User: The target is the histidine-containing phosphotransfer protein of Asparagus officinalis: MESASLKAELEANLEYMIEEKLVNECYLDVGSLQSPACSNIFDQSLSDAYEESVELMNKLNELFSNNADLDYPEIEDAASKLHMCMARIGSEKMSHAATVLRHFAWLSNKERCLNAFAEVRQKYNTLQSDLERVVELFDLIMKAEAEGK

The starting binder is: SVATAIAKLALFALLFFFLMRKGEKSAMNYLFSLMAGDEEEEEEDEDEDDDQLYRRFRRAMQIASRRVEREAAAA

This is the structural model for those sequences.
Amino acid sequence: MESASLKAELEANLEYMIEEKLVNECYLDVGSLQSPACSNIFDQSLSDAYEESVELMNKLNELFSNNADLDYPEIEDAASKLHMCMARIGSEKMSHAATVLRHFAWLSNKERCLNAFAEVRQKYNTLQSDLERVVELFDLIMKAEAEGK
Amino acid sequence: SVATAIAKLALFALLFFFLMRKGEKSAMNYLFSLMAGDEEEEEEDEDEDDDQLYRRFRRAMQIASRRVEREAAAA
């Protein structure tokens, strides 16, 4: 019983992430899954995009750590790269948030850059929190099934 | 729908790479069993290196992709 309830929550969370367009299907067209070797191309492209997004978020956190002087060219560059990474991952919400940040960095608008980065951070934190909850559900389900023995 | 099923596979791939970064092998084993169905898990607690985990992920993804293709053909 507890295991079935946890599995229902897992499915709901996965459907939520798909419906909210935190992840969509864009990479599977690139993969061309018919070939035995094609999944390597698919996996490398997604792996590269995810790892780059982590690095770009760290860089943006550093760039915004000094509110007195924003390095607008560096913010614009990082936001442009983040936009491309999130588009490859299929996160439309992150991709859009990154585009907004890029735009205001291009305009050198401090207040709007601060607001746009807060939105980027919130969306990224939501994606990571949703991923961590799914992993937690994996562990809880395995534990419940082991105890049901 | 086919599009939803394909998006779910993309989400599984993202989860795999998220888990690889975290180093949570137990959760990776569950992910593989979820993707591959009942023909799943095996050596759960060995000292698998990253290449071995990657090969298991690729196999699980191939199994899951064939299921999506069969469902699409049946519709």

Advisor: All structures and binding outcomes here are computed predictions, not assay results.

User: Is mutating binder phenylalanine 18 to serine tolerated without loss of predicted affinity?

Advisor: No, much is lost. Phe18 lies against target Leu131, Glu132 and Val135, and the mutant has no reliable pose. Serine is probably too small to cover that patch.

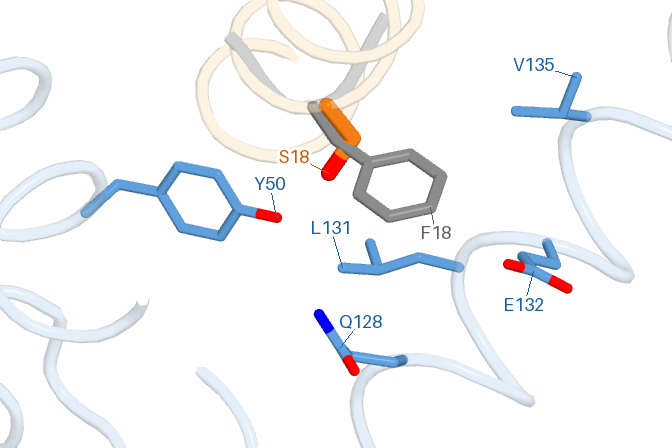
Phenylalanine 18 to serine near target Leu131, Glu132 and Val135, with the old side chain gray, the new orange and target residues blue. Dashes in these pictures mark polar contacts in a single prediction; some don't hold up in repeat predictions, and the text doesn't count them.

User: How does arginine 21 to alanine, leucine 31 to histidine and leucine 34 to lysine stack up against the parent sequence?

Advisor: Far behind in predicted binding, with no dependable pose. Arg21 forms a salt bridge with target Glu51, and both leucines touch target Phe138. Losing either the charge pair or the hydrophobic cover could be responsible.

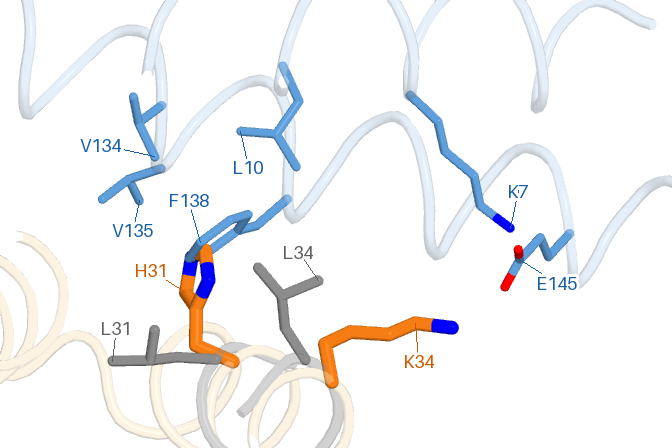
Leucine 31 to histidine and leucine 34 to lysine near target Phe138.

User: Is alanine 7 to phenylalanine, phenylalanine 18 to tryptophan and leucine 31 to phenylalanine expected to bind worse?

Advisor: Yes, worse, and the binder docks differently. Position 7 moves from target Ile18 to the area around target Tyr50, Trp18 lands on target Ile18 and Leu28, and position 31 leaves target Phe138. The larger side chains may not fit the original arrangement.

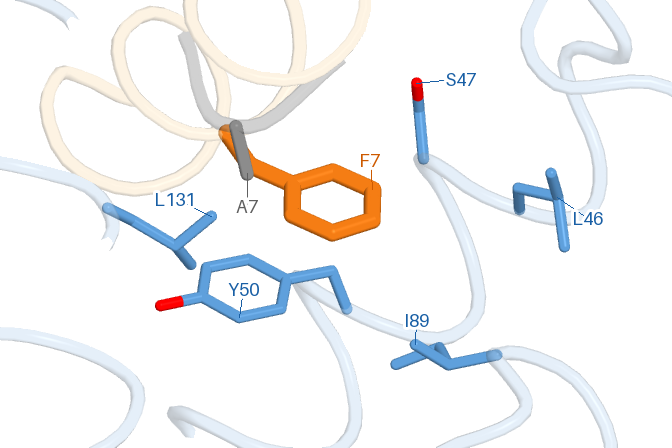
Alanine 7 to phenylalanine near target Leu46, Tyr50 and Ile89, with the old binder overlaid on the new pose.

User: Stronger or weaker: which describes modelled binding with leucine 19 to glutamine?

Advisor: Much weaker, with no convincing pose. Leu19 rests on target Val135, whose hydrocarbon side chain offers a polar amide no hydrogen bond partner.

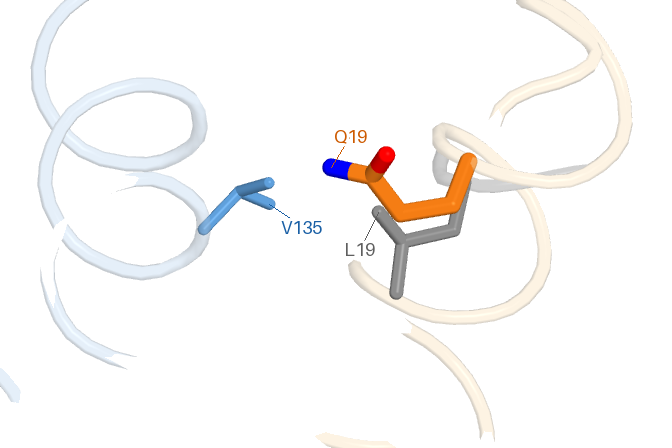
Leucine 19 to glutamine beside target Val135.

User: Up, down or flat: predicted binding after glutamate 24 to aspartate, leucine 31 to alanine and tyrosine 54 to arginine?

Advisor: Down. Arg54 gains a salt bridge with target Asp43, but position 24 remains negative beside target Asp139. Ala31 still reaches target Phe138, though a methyl group presumably covers it less well.

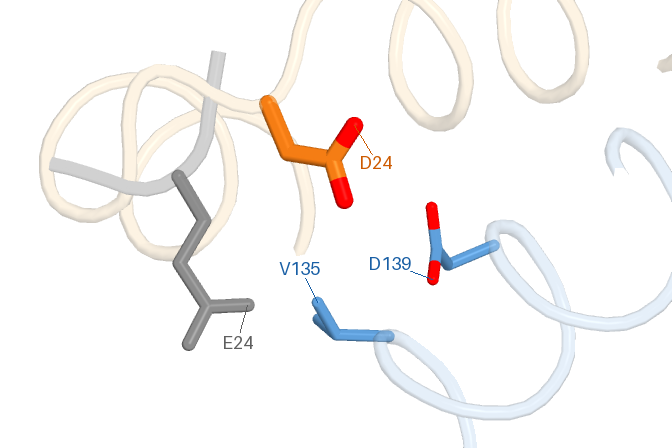
Glutamate 24 to aspartate near target Val135 and Asp139.

User: Does predicted affinity survive leucine 11 to proline?

Advisor: No, it falls sharply, and no clear pose emerges. Leu11 nestles against target Leu14, Met17 and Val23. Proline likely sacrifices that packing and distorts the binder's first helix.

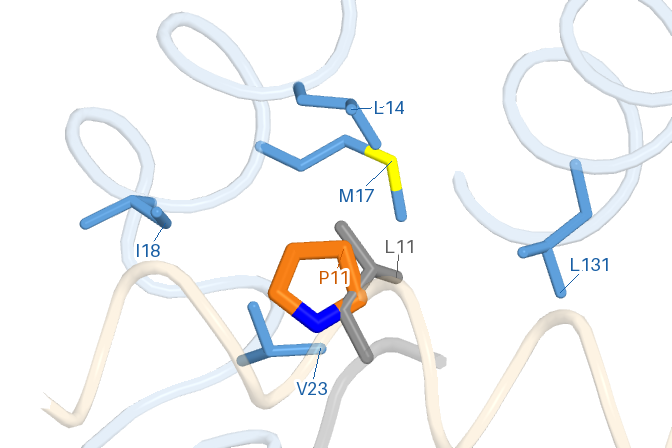
Leucine 11 to proline near target Leu14, Met17 and Val23.

User: How does alanine 10 to serine, leucine 11 to methionine, phenylalanine 18 to histidine and leucine 31 to aspartate compare with the parent sequence?

Advisor: Far behind in the predictions, without a reliable pose. Ala10 only grazes the target, while the other three make hydrophobic contacts. Putting a charge against target Phe138 at position 31 is a plausible cause, but it is not isolated.

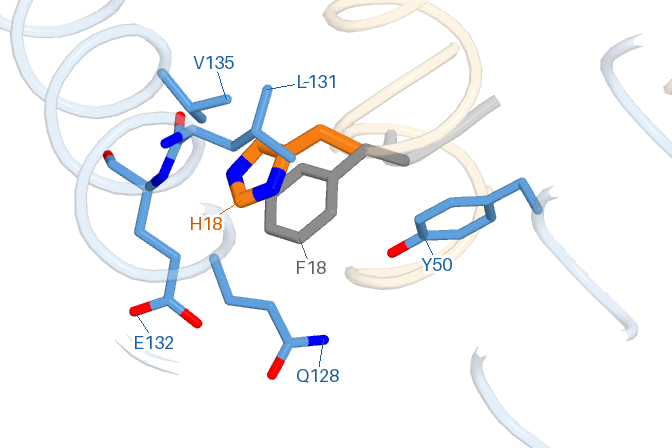
Phenylalanine 18 to histidine near target Tyr50, Leu131 and Glu132.

User: Is tyrosine 54 to arginine alone predicted to bind worse?

Advisor: No, better, and it becomes the parent sequence. The contacts explain little: tyrosine brushes target Asp43 and Gln44, arginine brushes target Ser47, and binder Met61 now meets target Leu33. Positive charge may suit the nearby acid. The earlier loss with Arg54 therefore probably comes from Asp24 or Ala31.

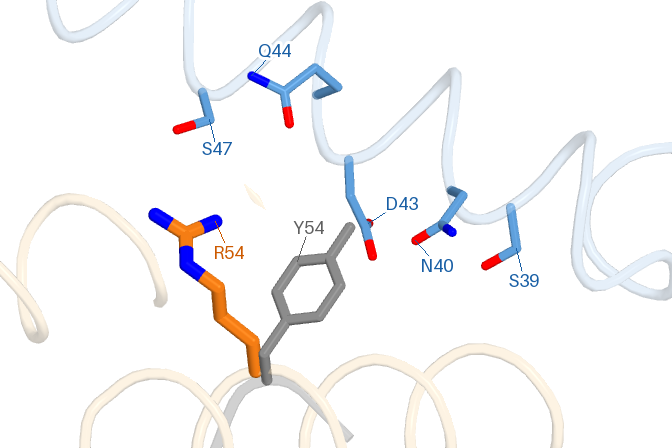
Tyrosine 54 to arginine near target Asp43, Gln44 and Ser47.

User: Is modelled binding stronger or weaker with lysine 8 to arginine, phenylalanine 18 to histidine, serine 33 to arginine and glutamine 62 to arginine?

Advisor: Stronger, and all four carry forward. Arg8 keeps the salt bridge to target Glu11. His18 still lies on target Leu131 and adds hydrogen bonds to target Tyr50 and Glu132, so a polar ring seems to suit this mixed patch. Arg33 pairs with target Glu145, despite approaching target Lys7, and Arg62 settles against target Leu33 and Gln34. No single mutation can take the credit.

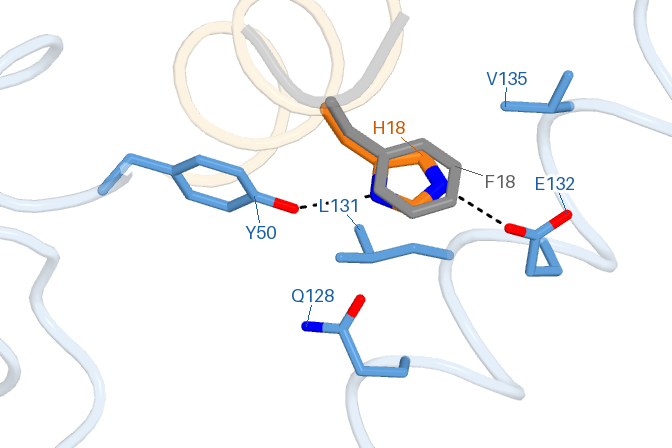
Phenylalanine 18 to histidine among target Tyr50, Leu131, Glu132 and Val135.

User: Does computed binding go up, down or stay flat after serine 26 to proline, leucine 34 to glutamate, arginine 54 to tyrosine and arginine 62 to glutamine?

Advisor: Far down. Position 34 trades contact with target Phe138 for a like charge near target Glu11. Tyr54 gives up the salt bridge to target Asp43 that Arg54 makes in the current parent sequence. Gln62 loosens its contacts, while position 26 stays peripheral.

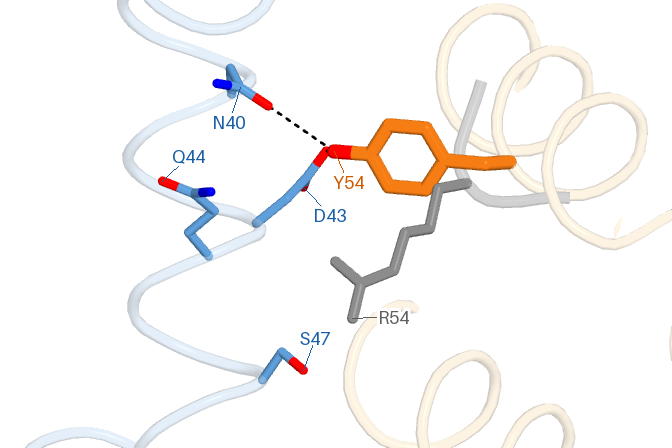
Arginine 54 to tyrosine near target Asp43 and Ser47.

User: Is leucine 15 to phenylalanine tolerated in the predictions?

Advisor: No, predicted affinity drops steeply, with no trustworthy pose. Leu15 fits against target Leu131 and Val134. Both side chains are hydrophobic, so the ring's size or shape is the likely problem.

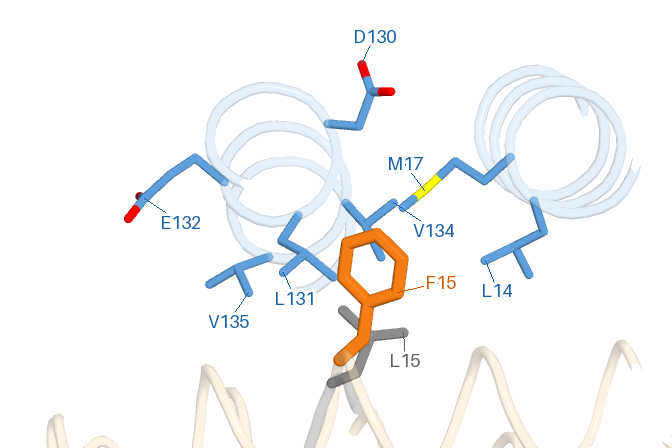
Leucine 15 to phenylalanine near target Leu131 and Val134.

User: Where does alanine 13 to glycine, glutamate 24 to aspartate, arginine 33 to glutamine and arginine 58 to glutamate stand against the parent sequence?

Advisor: Behind it in predicted binding. Gly13 loses target Phe42, Gln33 loses target Glu145, and Asp24 still faces target Asp139. At position 58, a hydrogen bond to target Asn40 and a salt bridge to target Asp43 give way to likely repulsion.

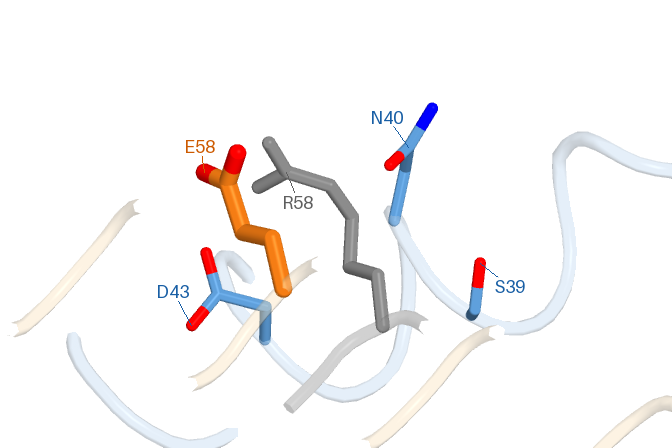
Arginine 58 to glutamate near target Asn40 and Asp43.

User: Is phenylalanine 17 to histidine, leucine 19 to serine and serine 65 to threonine expected to bind worse?

Advisor: Yes, far worse, and no firm pose is found. The parent residues touch target Leu46 and Tyr50, target Val135, and target Val30, respectively. Ser19 is a suspect, since polar glutamine there is damaging by itself.

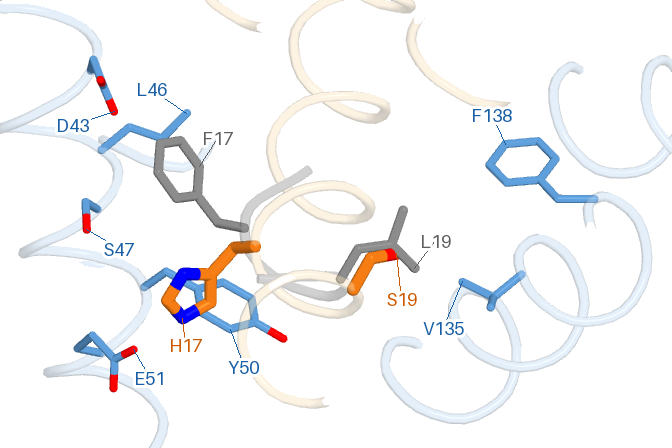
Phenylalanine 17 to histidine and leucine 19 to serine near target Leu46, Tyr50 and Val135.

User: Which word fits predicted binding with phenylalanine 17 to alanine, glutamate 24 to serine and methionine 61 to glutamine: stronger or weaker?

Advisor: Stronger, making this the parent sequence. Ser24 replaces a like charge near target Asp139 with a hydrogen bond. Gln61 keeps target Leu33 and hydrogen bonds to target Asp43, although binder Arg54 and Arg58 lose their salt bridges there. Ala17 retains only target Tyr50, so the large ring appears dispensable in this combination.

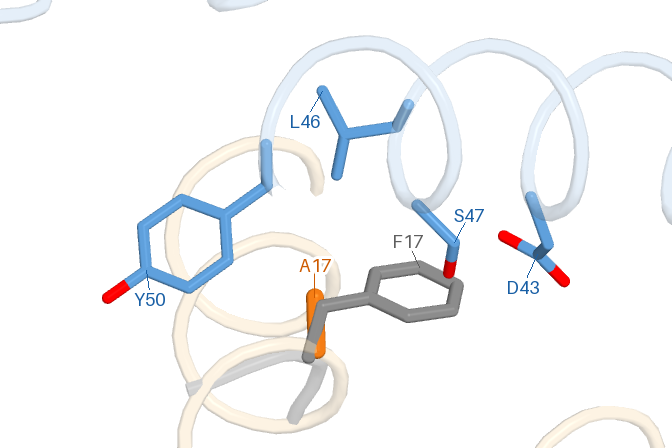
Phenylalanine 17 to alanine near target Asp43, Leu46, Ser47 and Tyr50.

User: Up, down or flat: modelled binding after leucine 9 to tryptophan, leucine 14 to serine and alanine 27 to lysine?

Advisor: Sharply down, with a shifted pose. Trp9 moves from target Val30 to Phe42, and Ser14 hardly reaches the target Tyr50, Ile89 and Leu131 that leucine sits among. Lys27 gains a salt bridge with target Asp139 but leaves target Phe138. That bridge apparently cannot repay the lost packing.

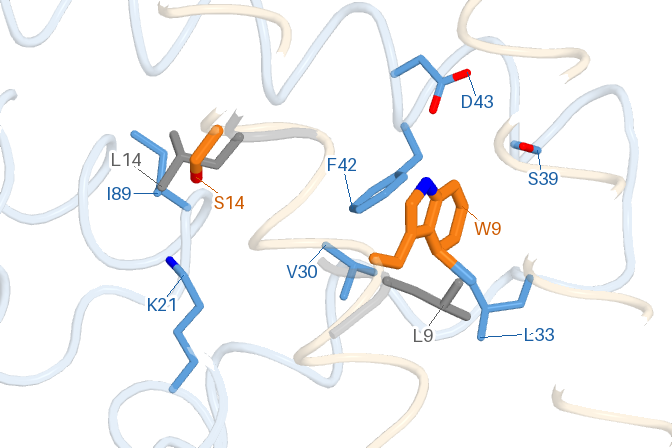
Leucine 14 to serine and leucine 9 to tryptophan near target Val30, Phe42 and Ile89.

User: Is predicted affinity preserved with leucine 9 to phenylalanine, leucine 14 to phenylalanine, tyrosine 30 to valine and arginine 58 to glutamine?

Advisor: No, much is lost, along with any reliable pose. The new rings may crowd the leucines' sites. Valine probably cannot span target Phe138, Ile141 and Met142 as Tyr30 does, and Arg58's hydrogen bond to target Asn40 is also at risk.

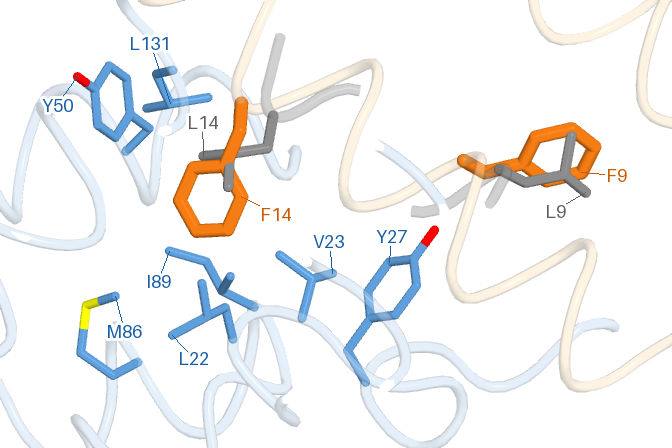
Leucine 14 to phenylalanine and leucine 9 to phenylalanine near target Tyr50, Ile89 and Leu131.

User: How does leucine 14 to valine, leucine 19 to phenylalanine, serine 24 to arginine and arginine 66 to methionine stack up?

Advisor: Far behind the parent sequence in predicted binding, which the contacts only partly explain. Val14 and Phe19 keep their partners, and Arg24 forms salt bridges with target Glu132 and Asp139. However, Met66 loses a hydrogen bond to target Gln34, and binder Ala27 loses target Phe138 and Asp139.

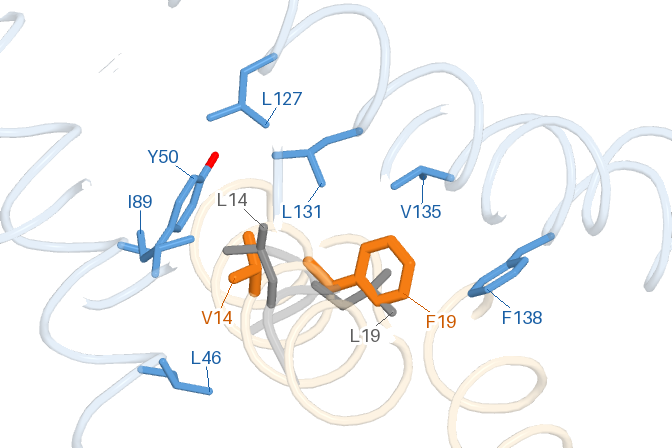
Leucine 14 to valine and leucine 19 to phenylalanine near target Tyr50, Ile89, Val135 and Phe138.

User: Is alanine 17 to leucine, tyrosine 30 to isoleucine, glutamine 61 to asparagine and glutamate 69 to glycine predicted to bind worse?

Advisor: Yes, far worse, with no credible pose. Ile30 removes the ring beside target Phe138, shorter Asn61 may miss target Asp43, and Gly69 lacks the side chain that hydrogen bonds to the backbone of target Gly31. Leu17 adds bulk by target Tyr50, though the starting binder accommodates phenylalanine there.

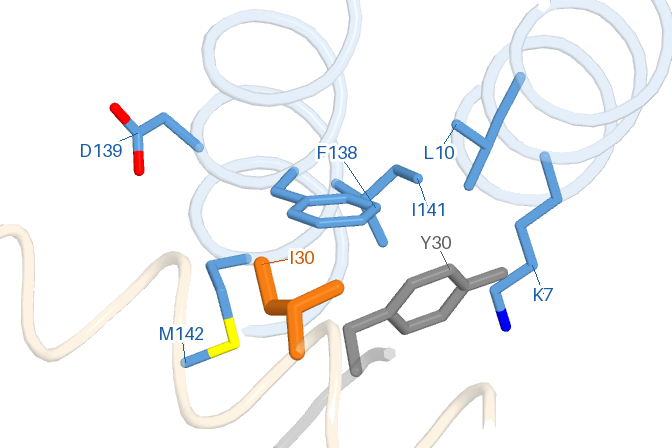
Tyrosine 30 to isoleucine near target Phe138, Ile141 and Met142.

User: Which design comes out best, and what does this target want?

Advisor: The best is predicted to bind far better than the start, with a confidently modelled interface. It carries Arg8, Ala17, His18, Ser24, Arg33, Arg54, Gln61 and Arg62: SVATAIARLALFALLFAHLMRKGSKSAMNYLFRLMAGDEEEEEEDEDEDDDQLRRRFRRAQRIASRRVEREAAAA

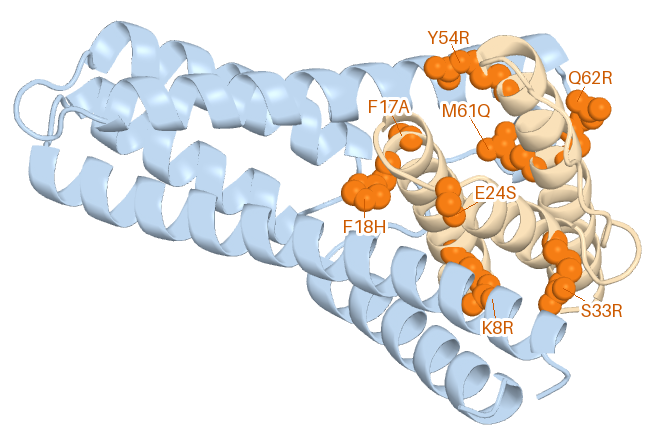
The final complex, with the target pale blue, the binder pale orange and side chains that differ from the start as orange spheres.

The predictions favor a closely fitted hydrophobic center. On the binder's first helix, Leu11 meets target Leu14 and Met17, while binder Leu14, Leu15 and Leu19 cover target Ile89, Leu131, Val134 and Val135. Single mutations support leucine at 11, 15 and 19. On the second helix, Tyr30, Leu31 and Leu34 surround target Phe138, though the evidence for them comes from combined mutations. Position 18 appears to suit a modest ring such as histidine.

Around that center, the predictions favor positive or neutral polar side chains facing the target's acids: binder Arg8 by Glu11, Arg21 by Glu51, Ser24 by Asp139, Arg33 by Glu145, and Arg54, Arg58 and Gln61 near Asp43. They disfavor proline at 11, extra bulk at 15, serine at 18, polar replacements for the central leucines, and acids facing acids. An added salt bridge is not expected to rescue a design whose packing is disturbed.